# Tuning a nanobody against Immunity protein 53

The surface this nanobody covered lay mainly on two helices and their neighbouring loops in Immunity protein 53, from a Bacteroidota polymorphic toxin system. Nothing was measured in a lab: every structure and every effect below was computed.

Target sequence: MKIFISPLAKPDWAVDKDVFIEALRTNWKEVIINKIEDESRKYSFTWSITQNDKDVLEGKLDKDGSTFVLESEDYLLLYKCSLYCREFMPSTAHIIFYDENYSFNLELNDKLSKKDFIDVL

Starting nanobody: DVQLVESGGGLVQPGGSLRLSCAASGDTSGILLRGWYRQAPGKQRELVATIYPKGPANYADSVKGRFTISRDNAKNTVYLQMNSLRPEDTAVYYCNALSEGPLGENINYWGQGTLVTVSS

Predicted complex (target, then binder):
């Protein structure tokens, strides 16, 4: 499943990528991070979480610092990483998650249960 | 609070096929994920396959391409189709449901197990 996590409206803020990257290294034991120096590219960096030498989740942050893209077949990990990404956005922002086809969209906040998240995917 | 009942185990020759079934009853509203595990004599219980409510399915490497997990949501039933069976697939097969409790905690429910023996 590939999902997008972004503000409902154009934000006046951006995720601090250096803070987020440092937090990834601290809180995720098997993470690989790739910075993208080409400013013409859509994303500023990517990361991968591995388990038993296998990539189980891939993440990206857009160059504007407002949209995360997550991809995983492990939906419990996808939920955990989604809430983790949400923590780096203002608590007052209206953040949604949705798929490529916009077949669902739902608010992402600390009140969203695992059941509510998994059932829409 | 959730009861799981397996069926479909038995004795089969190498290369044969079996289909396991797991019916769920009780309060199934909190179930996040359904799965199959197995335990061979003297070994730890290991994951075989899992499935989410709308898919996808995930498999242990040892069974990929041979086993298929599926679900019938109307019957609250999960299936494991086992093809190209090998002697090393001999184990007690347990179905599992992972549920979210009222405080967001993870609760695992287990069936009683069904024996699969693959022998010539």
């Amino acid at each position: 499943m590939k999902i997008f996590i972004s503000p409902l409206a154009k934000p006046d803020w951006a995720v601090d990528k250096d803070v987020f990257i440092e937090a990834l290294r601290t809180n995720w034991k098997e993470v690989i991070i790739n910075k993208i120096e080409d400013e013409s590219r859509k994303y500023s960096f990517t990361w991968s979480i591995t388990q038993n030498d296998k990539d189980v989740l891939e993440g990206k942050l857009d160059k504007d610092g407002s949209t995360f893209v997550l991809e995983s077949e492990d939906y419990l990990l996808l939920y955990k990483c989604s809430l983790y990404c949400r923590e780096f956005m203002p608590s007052t922002a209206h953040i949604i998650f949705y798929d490529e086809n916009y077949s669902f969209n739902l608010e992402l906040n600390d009140k969203l249960s695992k059941k509510d998240f998994i059932d829409v995917l | 609070d959730v009861q799981l009942v397996e069926s479909g185990g038995g004795l089969v020759q190498p290369g044969g096929s079996l289909r396991l079934s797991c019916a769920a009853s009780g309060d199934t509203s909190g179930i996040l994920l359904r799965g199959w595990y197995r335990q061979a004599p003297g070994k730890q219980r290991e994951l075989v396959a899992t499935i989410y409510p709308k898919g996808p399915a995930n498999y242990a490497d040892s069974v990929k391409g041979r086993f298929t997990i599926s679900r019938d949501n109307a019957k609250n039933t999960v299936y494991l189709q086992m093809n190209s069976l090998r002697p090393e697939d001999t184990a007690v097969y347990y179905c599992n449901a992972l549920s979210e409790g009222p405080l967001g905690e993870n609760i695992n429910y287990w069936g009683q197990g069904t024996l699969v023996t693959v022998s010539s």

Numbering runs sequentially along each chain, without an antibody scheme. Each mutant was compared with the baseline, meaning the best design up to that point.

## 1. Arginine in place of Gly104

In CDR3, Gly104 made a backbone hydrogen bond to target Lys114. With arginine there, recognition was predicted to improve, and this mutant became the baseline. Arg104 kept that bond and added others to the backbone of target Asp110 and Leu112, probably thanks to its long reach. Binder Glu100 also gained a hydrogen bond to target Ser113 and a salt bridge with Lys114.

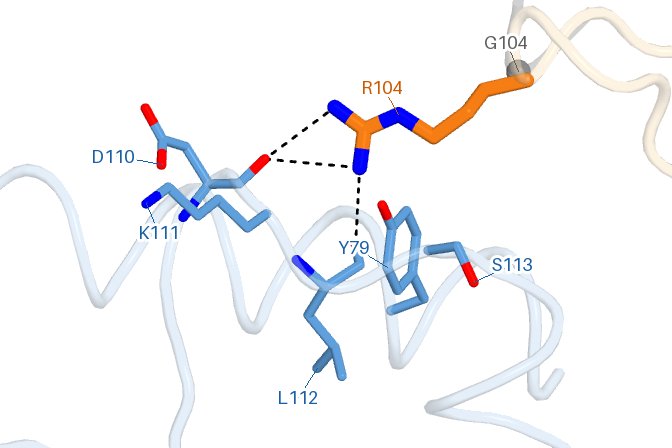
Arginine (orange) in place of Gly104 (gray), with target residues in blue, including Asp110, Lys111 and Leu112. Each close-up shows one of several predicted models, with close polar atoms joined by dashes; only those that persist from model to model count as bonds in the text.

## 2. Methionine in place of Pro53

Pro53, in CDR2, rested against target Ile118. What methionine did to predicted binding was reduce it. It found no stable partner, and binder Ile31, Leu32 and Pro56 each lost a contact, suggesting that the rigid ring had helped position the loops.

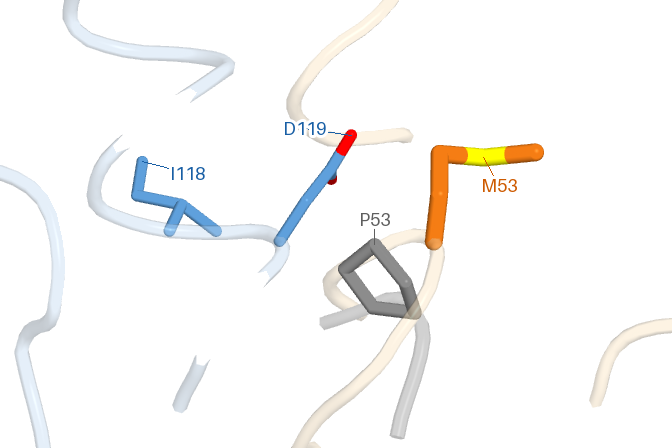
Methionine in place of Pro53, near target Ile118 and Asp119.

## 3. Isoleucine in place of Tyr52

Tyr52 lay against target Tyr75 and Ile118 and hydrogen-bonded to the backbone of Tyr75 and Leu76. Isoleucine was tried, and binding dropped sharply, per the model. No reliable binding arrangement emerged, plausibly because isoleucine offers neither a broad ring nor a hydroxyl.

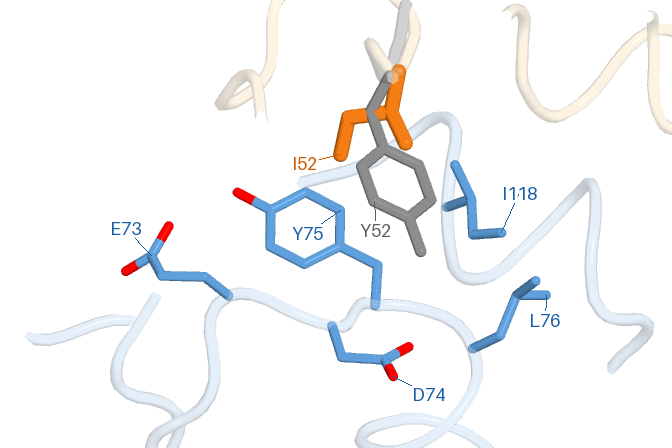
Isoleucine in place of Tyr52, overlaid on the earlier pose near target Tyr75, Leu76 and Ile118.

## 4. Valine in place of Leu32

Leu32, in CDR1, nestled against target Lys114, Lys115 and Ile118. The computed consequence of valine was weakened binding. It still met both lysines but was apparently too short to reach Ile118.

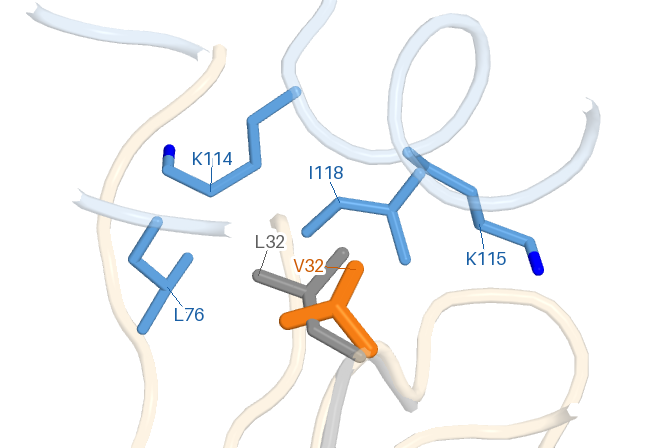
Valine in place of Leu32, with target Lys114, Lys115 and Ile118.

## 5. Phenylalanine in place of Gly55

Gly55, in CDR2, only grazed target Tyr75. With phenylalanine there, recognition was predicted to deteriorate severely. The model could not place the nanobody with confidence; perhaps the ring had no room, or the turn needed glycine's backbone freedom.

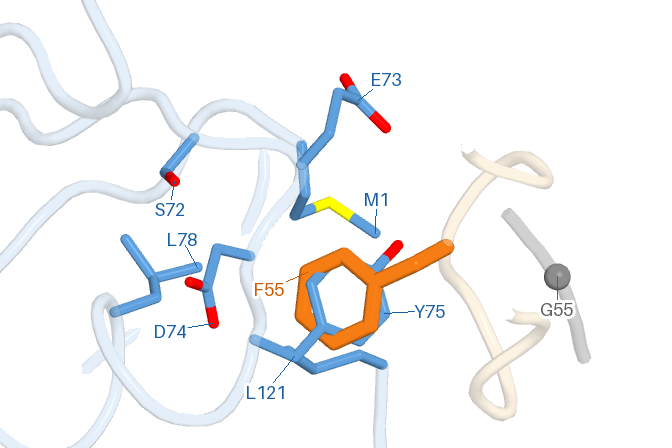
Phenylalanine in place of Gly55, overlaid on the earlier pose near target Glu73, Tyr75 and Leu78.

## 6. Glutamine in place of Leu32

Leu32 supplied nonpolar contact with target Ile118 and the two lysines. What glutamine did to modelled binding was reduce it greatly. No dependable pose remained. Taken with valine, this suggested that the position needed both reach and hydrophobicity.

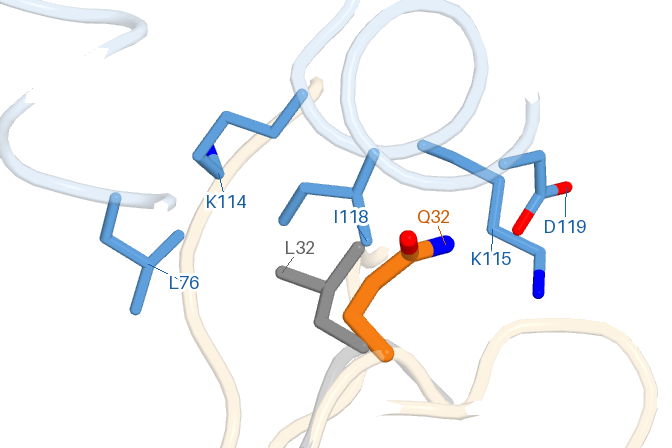
Glutamine in place of Leu32, overlaid on the earlier pose near target Lys114, Lys115 and Ile118.

## 7. Aspartate in place of Glu100

Glu100, in CDR3, hydrogen-bonded to target Ser113 and the backbone of Lys114 and Lys115, while packing and forming a salt bridge with Lys114. Aspartate was tried, and predicted binding dropped. The packing and salt bridge survived but the hydrogen bonds vanished, presumably because the side chain was one carbon shorter.

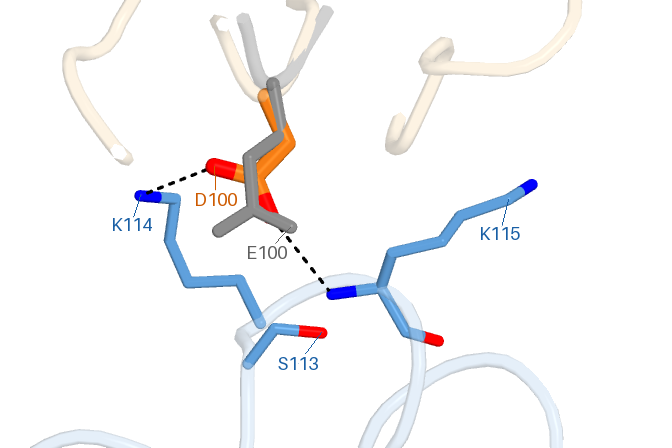
Aspartate in place of Glu100, with target Ser113, Lys114 and Lys115.

## 8. Isoleucine in place of Pro53

Pro53 had its ring against target Ile118. The predicted consequence of isoleucine was weakened binding. It lost that contact and merely brushed target Lys115 and Asp119. As with methionine, hydrophobicity seemed a poor substitute for proline's shape.

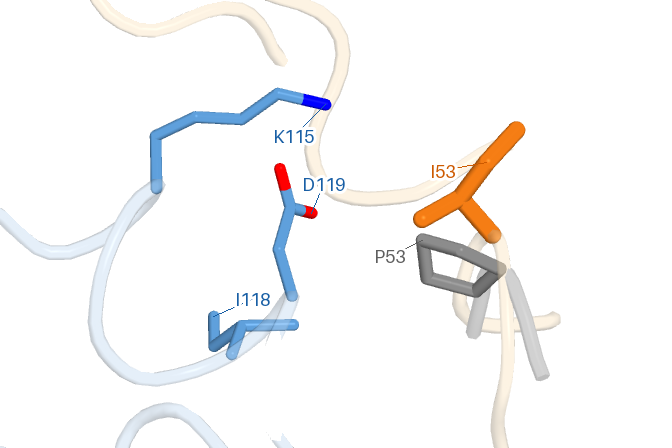
Isoleucine in place of Pro53, with target Lys115, Ile118 and Asp119.

## 9. Tyrosine in place of Leu33

Leu33, in CDR1, made marginal contact with target Leu76. With tyrosine there, recognition was expected to continue essentially unaltered, so the baseline stayed. The ring was just as peripheral. Binder Lys54 traded its bond to the target Asp119 backbone for packing on Leu121, and binder Tyr52 lost touch with target Leu76 and Ile118.

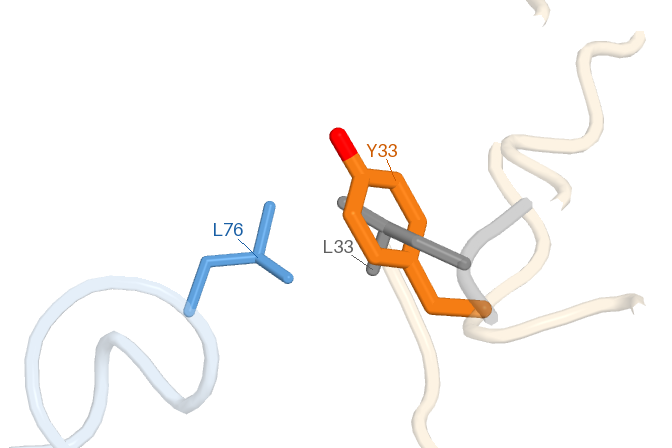
Tyrosine in place of Leu33, beside target Leu76.

## 10. Arginine in place of Ser29

Ser29, in CDR1, hydrogen-bonded through its backbone to target Lys115. What arginine did to predicted binding was essentially nothing, and it was not kept. The bond persisted, likely because it did not depend on the side chain.

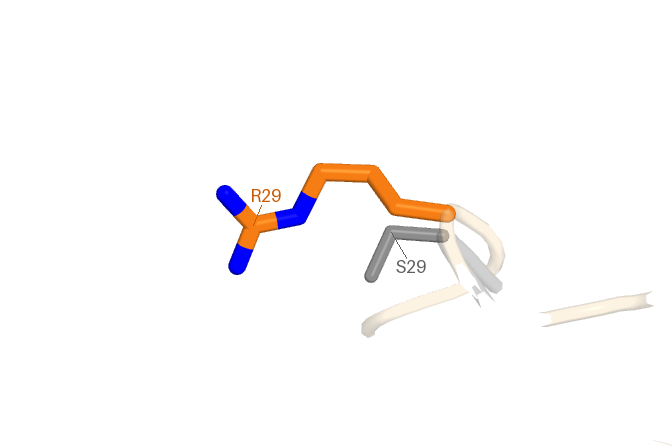
Arginine in place of Ser29, with no target residue near enough to draw.

## 11. Lysine in place of Gly55

Gly55 sat at the edge of target Tyr75. Lysine was tried, and binding fell steeply, per the model. The complex had no convincing pose. Since a flexible, charged side chain fared like an aromatic one, glycine itself probably mattered.

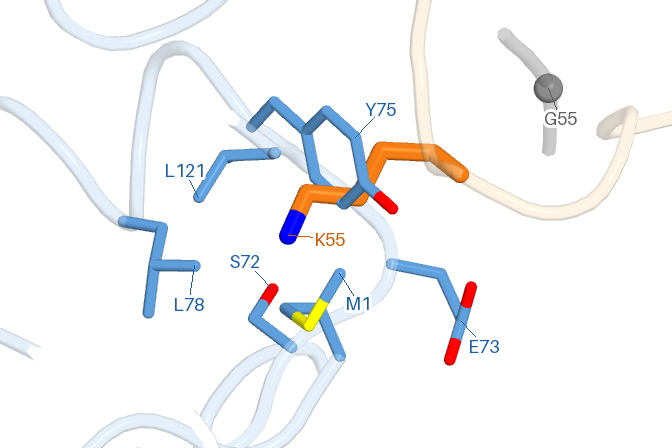
Lysine in place of Gly55, overlaid on the earlier pose near target Glu73, Tyr75 and Leu78.

## 12. Valine in place of Pro56

Pro56, in CDR2, leaned on target Glu73 and Tyr75. The computed consequence of valine was roughly preserved binding, leaving the baseline unchanged. Valine held only Tyr75. Binder Lys54 moved its hydrogen bond from the target backbone at Asp119 to Val120, binder Asn58 gained one to the Glu73 backbone, and binder Tyr52 released Leu76 and Ile118. These shifts may have cancelled out.

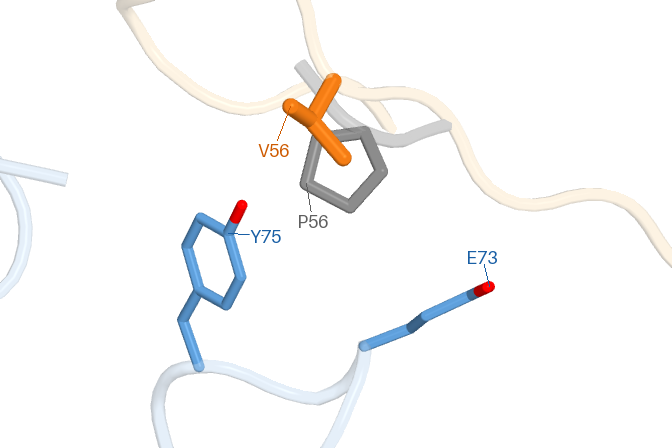
Valine in place of Pro56, with target Glu73 and Tyr75.

## 13. Phenylalanine in place of Leu33

Leu33 only skimmed target Leu76. With phenylalanine there, recognition was predicted to deteriorate badly. No trustworthy pose was found. The contacts did not explain this, and bulk alone could not, since tyrosine had been tolerated.

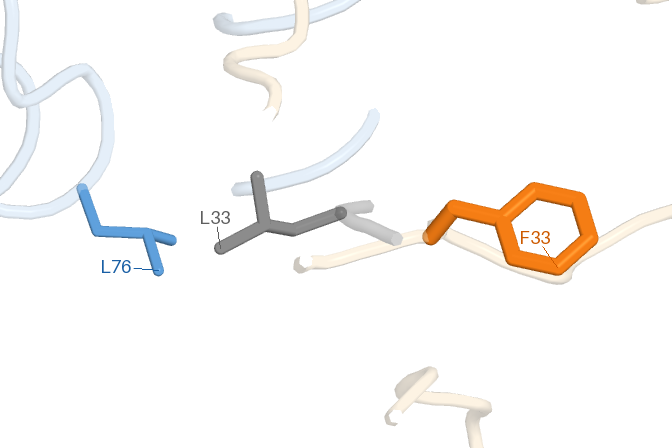
Phenylalanine in place of Leu33, overlaid on the earlier pose beside target Leu76.

## 14. Glycine in place of Pro56

Pro56 still contacted target Glu73 and Tyr75. What glycine did to predicted binding was improve it, and the substitution joined Arg104 in the baseline. Gly56 hardly met Tyr75, but its neighbours shifted as they had with valine, and binder Lys54 also settled against target Leu121. That extra contact or a more flexible loop may have made the difference.

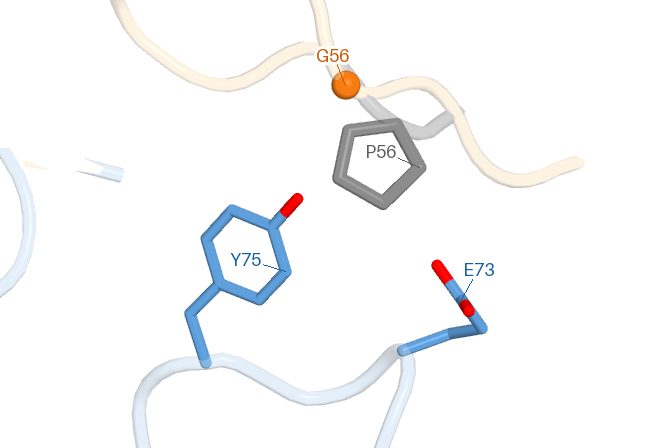
Glycine in place of Pro56, with target Glu73 and Tyr75.

## 15. Proline in place of Leu98

Leu98, in CDR3, lightly touched target Leu76. Proline was tried, and modelled binding dropped heavily. The nanobody could not be placed reliably. Proline lacks a backbone NH and may have distorted the strand leading into the loop.

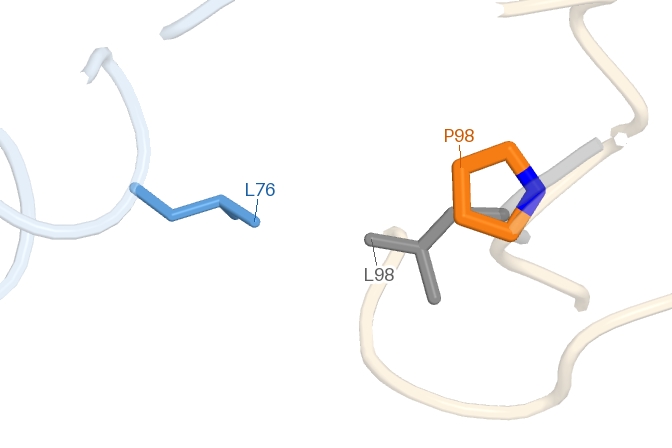
Proline in place of Leu98, overlaid on the earlier pose beside target Leu76.

## 16. Tyrosine in place of Gly30

Gly30, in CDR1, scarcely reached target Lys115. The predicted consequence of tyrosine was preserved binding, and it was not adopted. Contact stayed minimal, so the ring probably lay outside the interface.

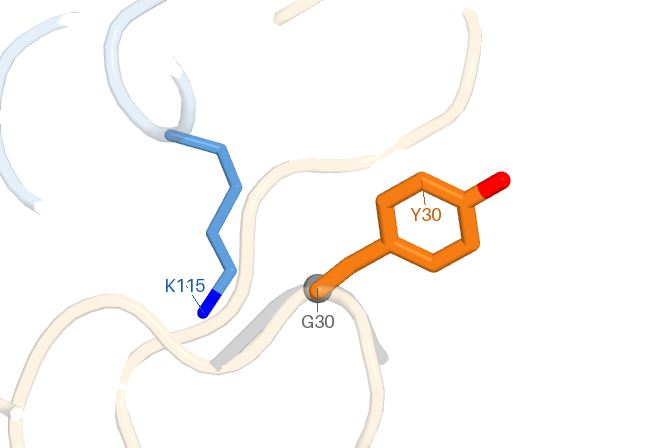
Tyrosine in place of Gly30, near target Lys115.

## 17. Methionine in place of Asn58

Asn58, in CDR2, hydrogen-bonded to the backbone of target Glu73. With methionine there, recognition was predicted to improve, making this the baseline. Met58 lay along target Glu73 and Asp74, while binder Tyr52 took up bonding to the Glu73 backbone, so packing was probably gained at little polar cost. Binder Leu33 closed on target Leu76 and binder Ser29 regained its Lys115 bond, though binder Leu32 lost Ile118.

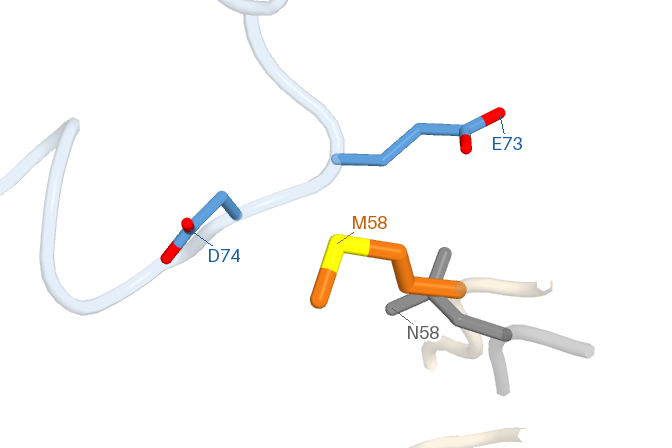
Methionine in place of Asn58, with target Glu73 and Asp74.

## 18. Leucine in place of Glu100

Glu100 held target Ser113, Lys114 and Lys115 through hydrogen bonds, packing and a salt bridge. What leucine did to computed binding was reduce it drastically. It only brushed Lys115, and binder Arg104 lost contacts with target Asp110, Lys111 and Lys114. The carboxylate had apparently anchored much of CDR3.

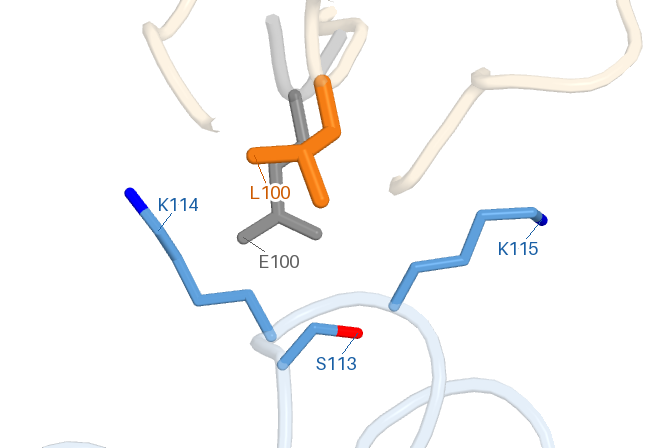
Leucine in place of Glu100, with target Ser113, Lys114 and Lys115.

## What this target wants

The best design was mutant 17, carrying Arg104, Gly56 and Met58. It had a confidently modelled interface and was predicted to bind far better than the start.

Final nanobody: DVQLVESGGGLVQPGGSLRLSCAASGDTSGILLRGWYRQAPGKQRELVATIYPKGGAMYADSVKGRFTISRDNAKNTVYLQMNSLRPEDTAVYYCNALSEGPLRENINYWGQGTLVTVSS

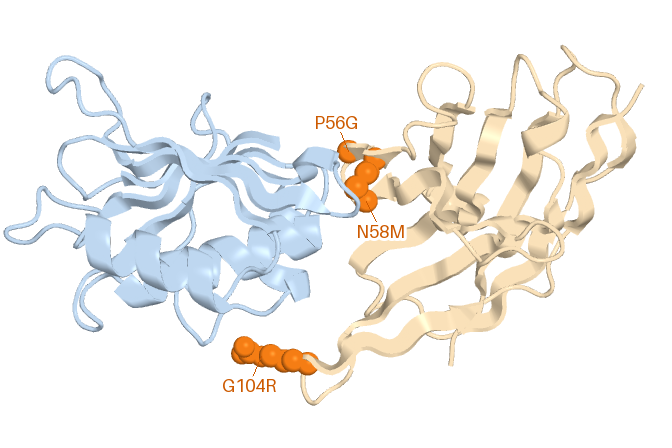
The final complex, with the target pale blue, the binder pale orange and the changed side chains as orange spheres.

Around target Asp110 to Lys115, the predictions favored long, charged side chains that could bond to the backbone: glutamate at binder position 100 and arginine at 104. Nearby, they favored leucine at binder 32 against the target lysines and proline at binder 53 against target Ile118. Along target Glu73 to Tyr75, they favored binder Tyr52 for packing and hydrogen bonds, glycines at 55 and 56, and methionine at 58.

The substitutions to avoid, by these predictions, were shorter or nonpolar residues at binder 100, shorter or polar ones at 32, and aliphatic replacements at 52 or 53. Large side chains at 55, phenylalanine at 33 and proline at 98 were also strongly disfavored, so a position with little direct contact was not necessarily free to change.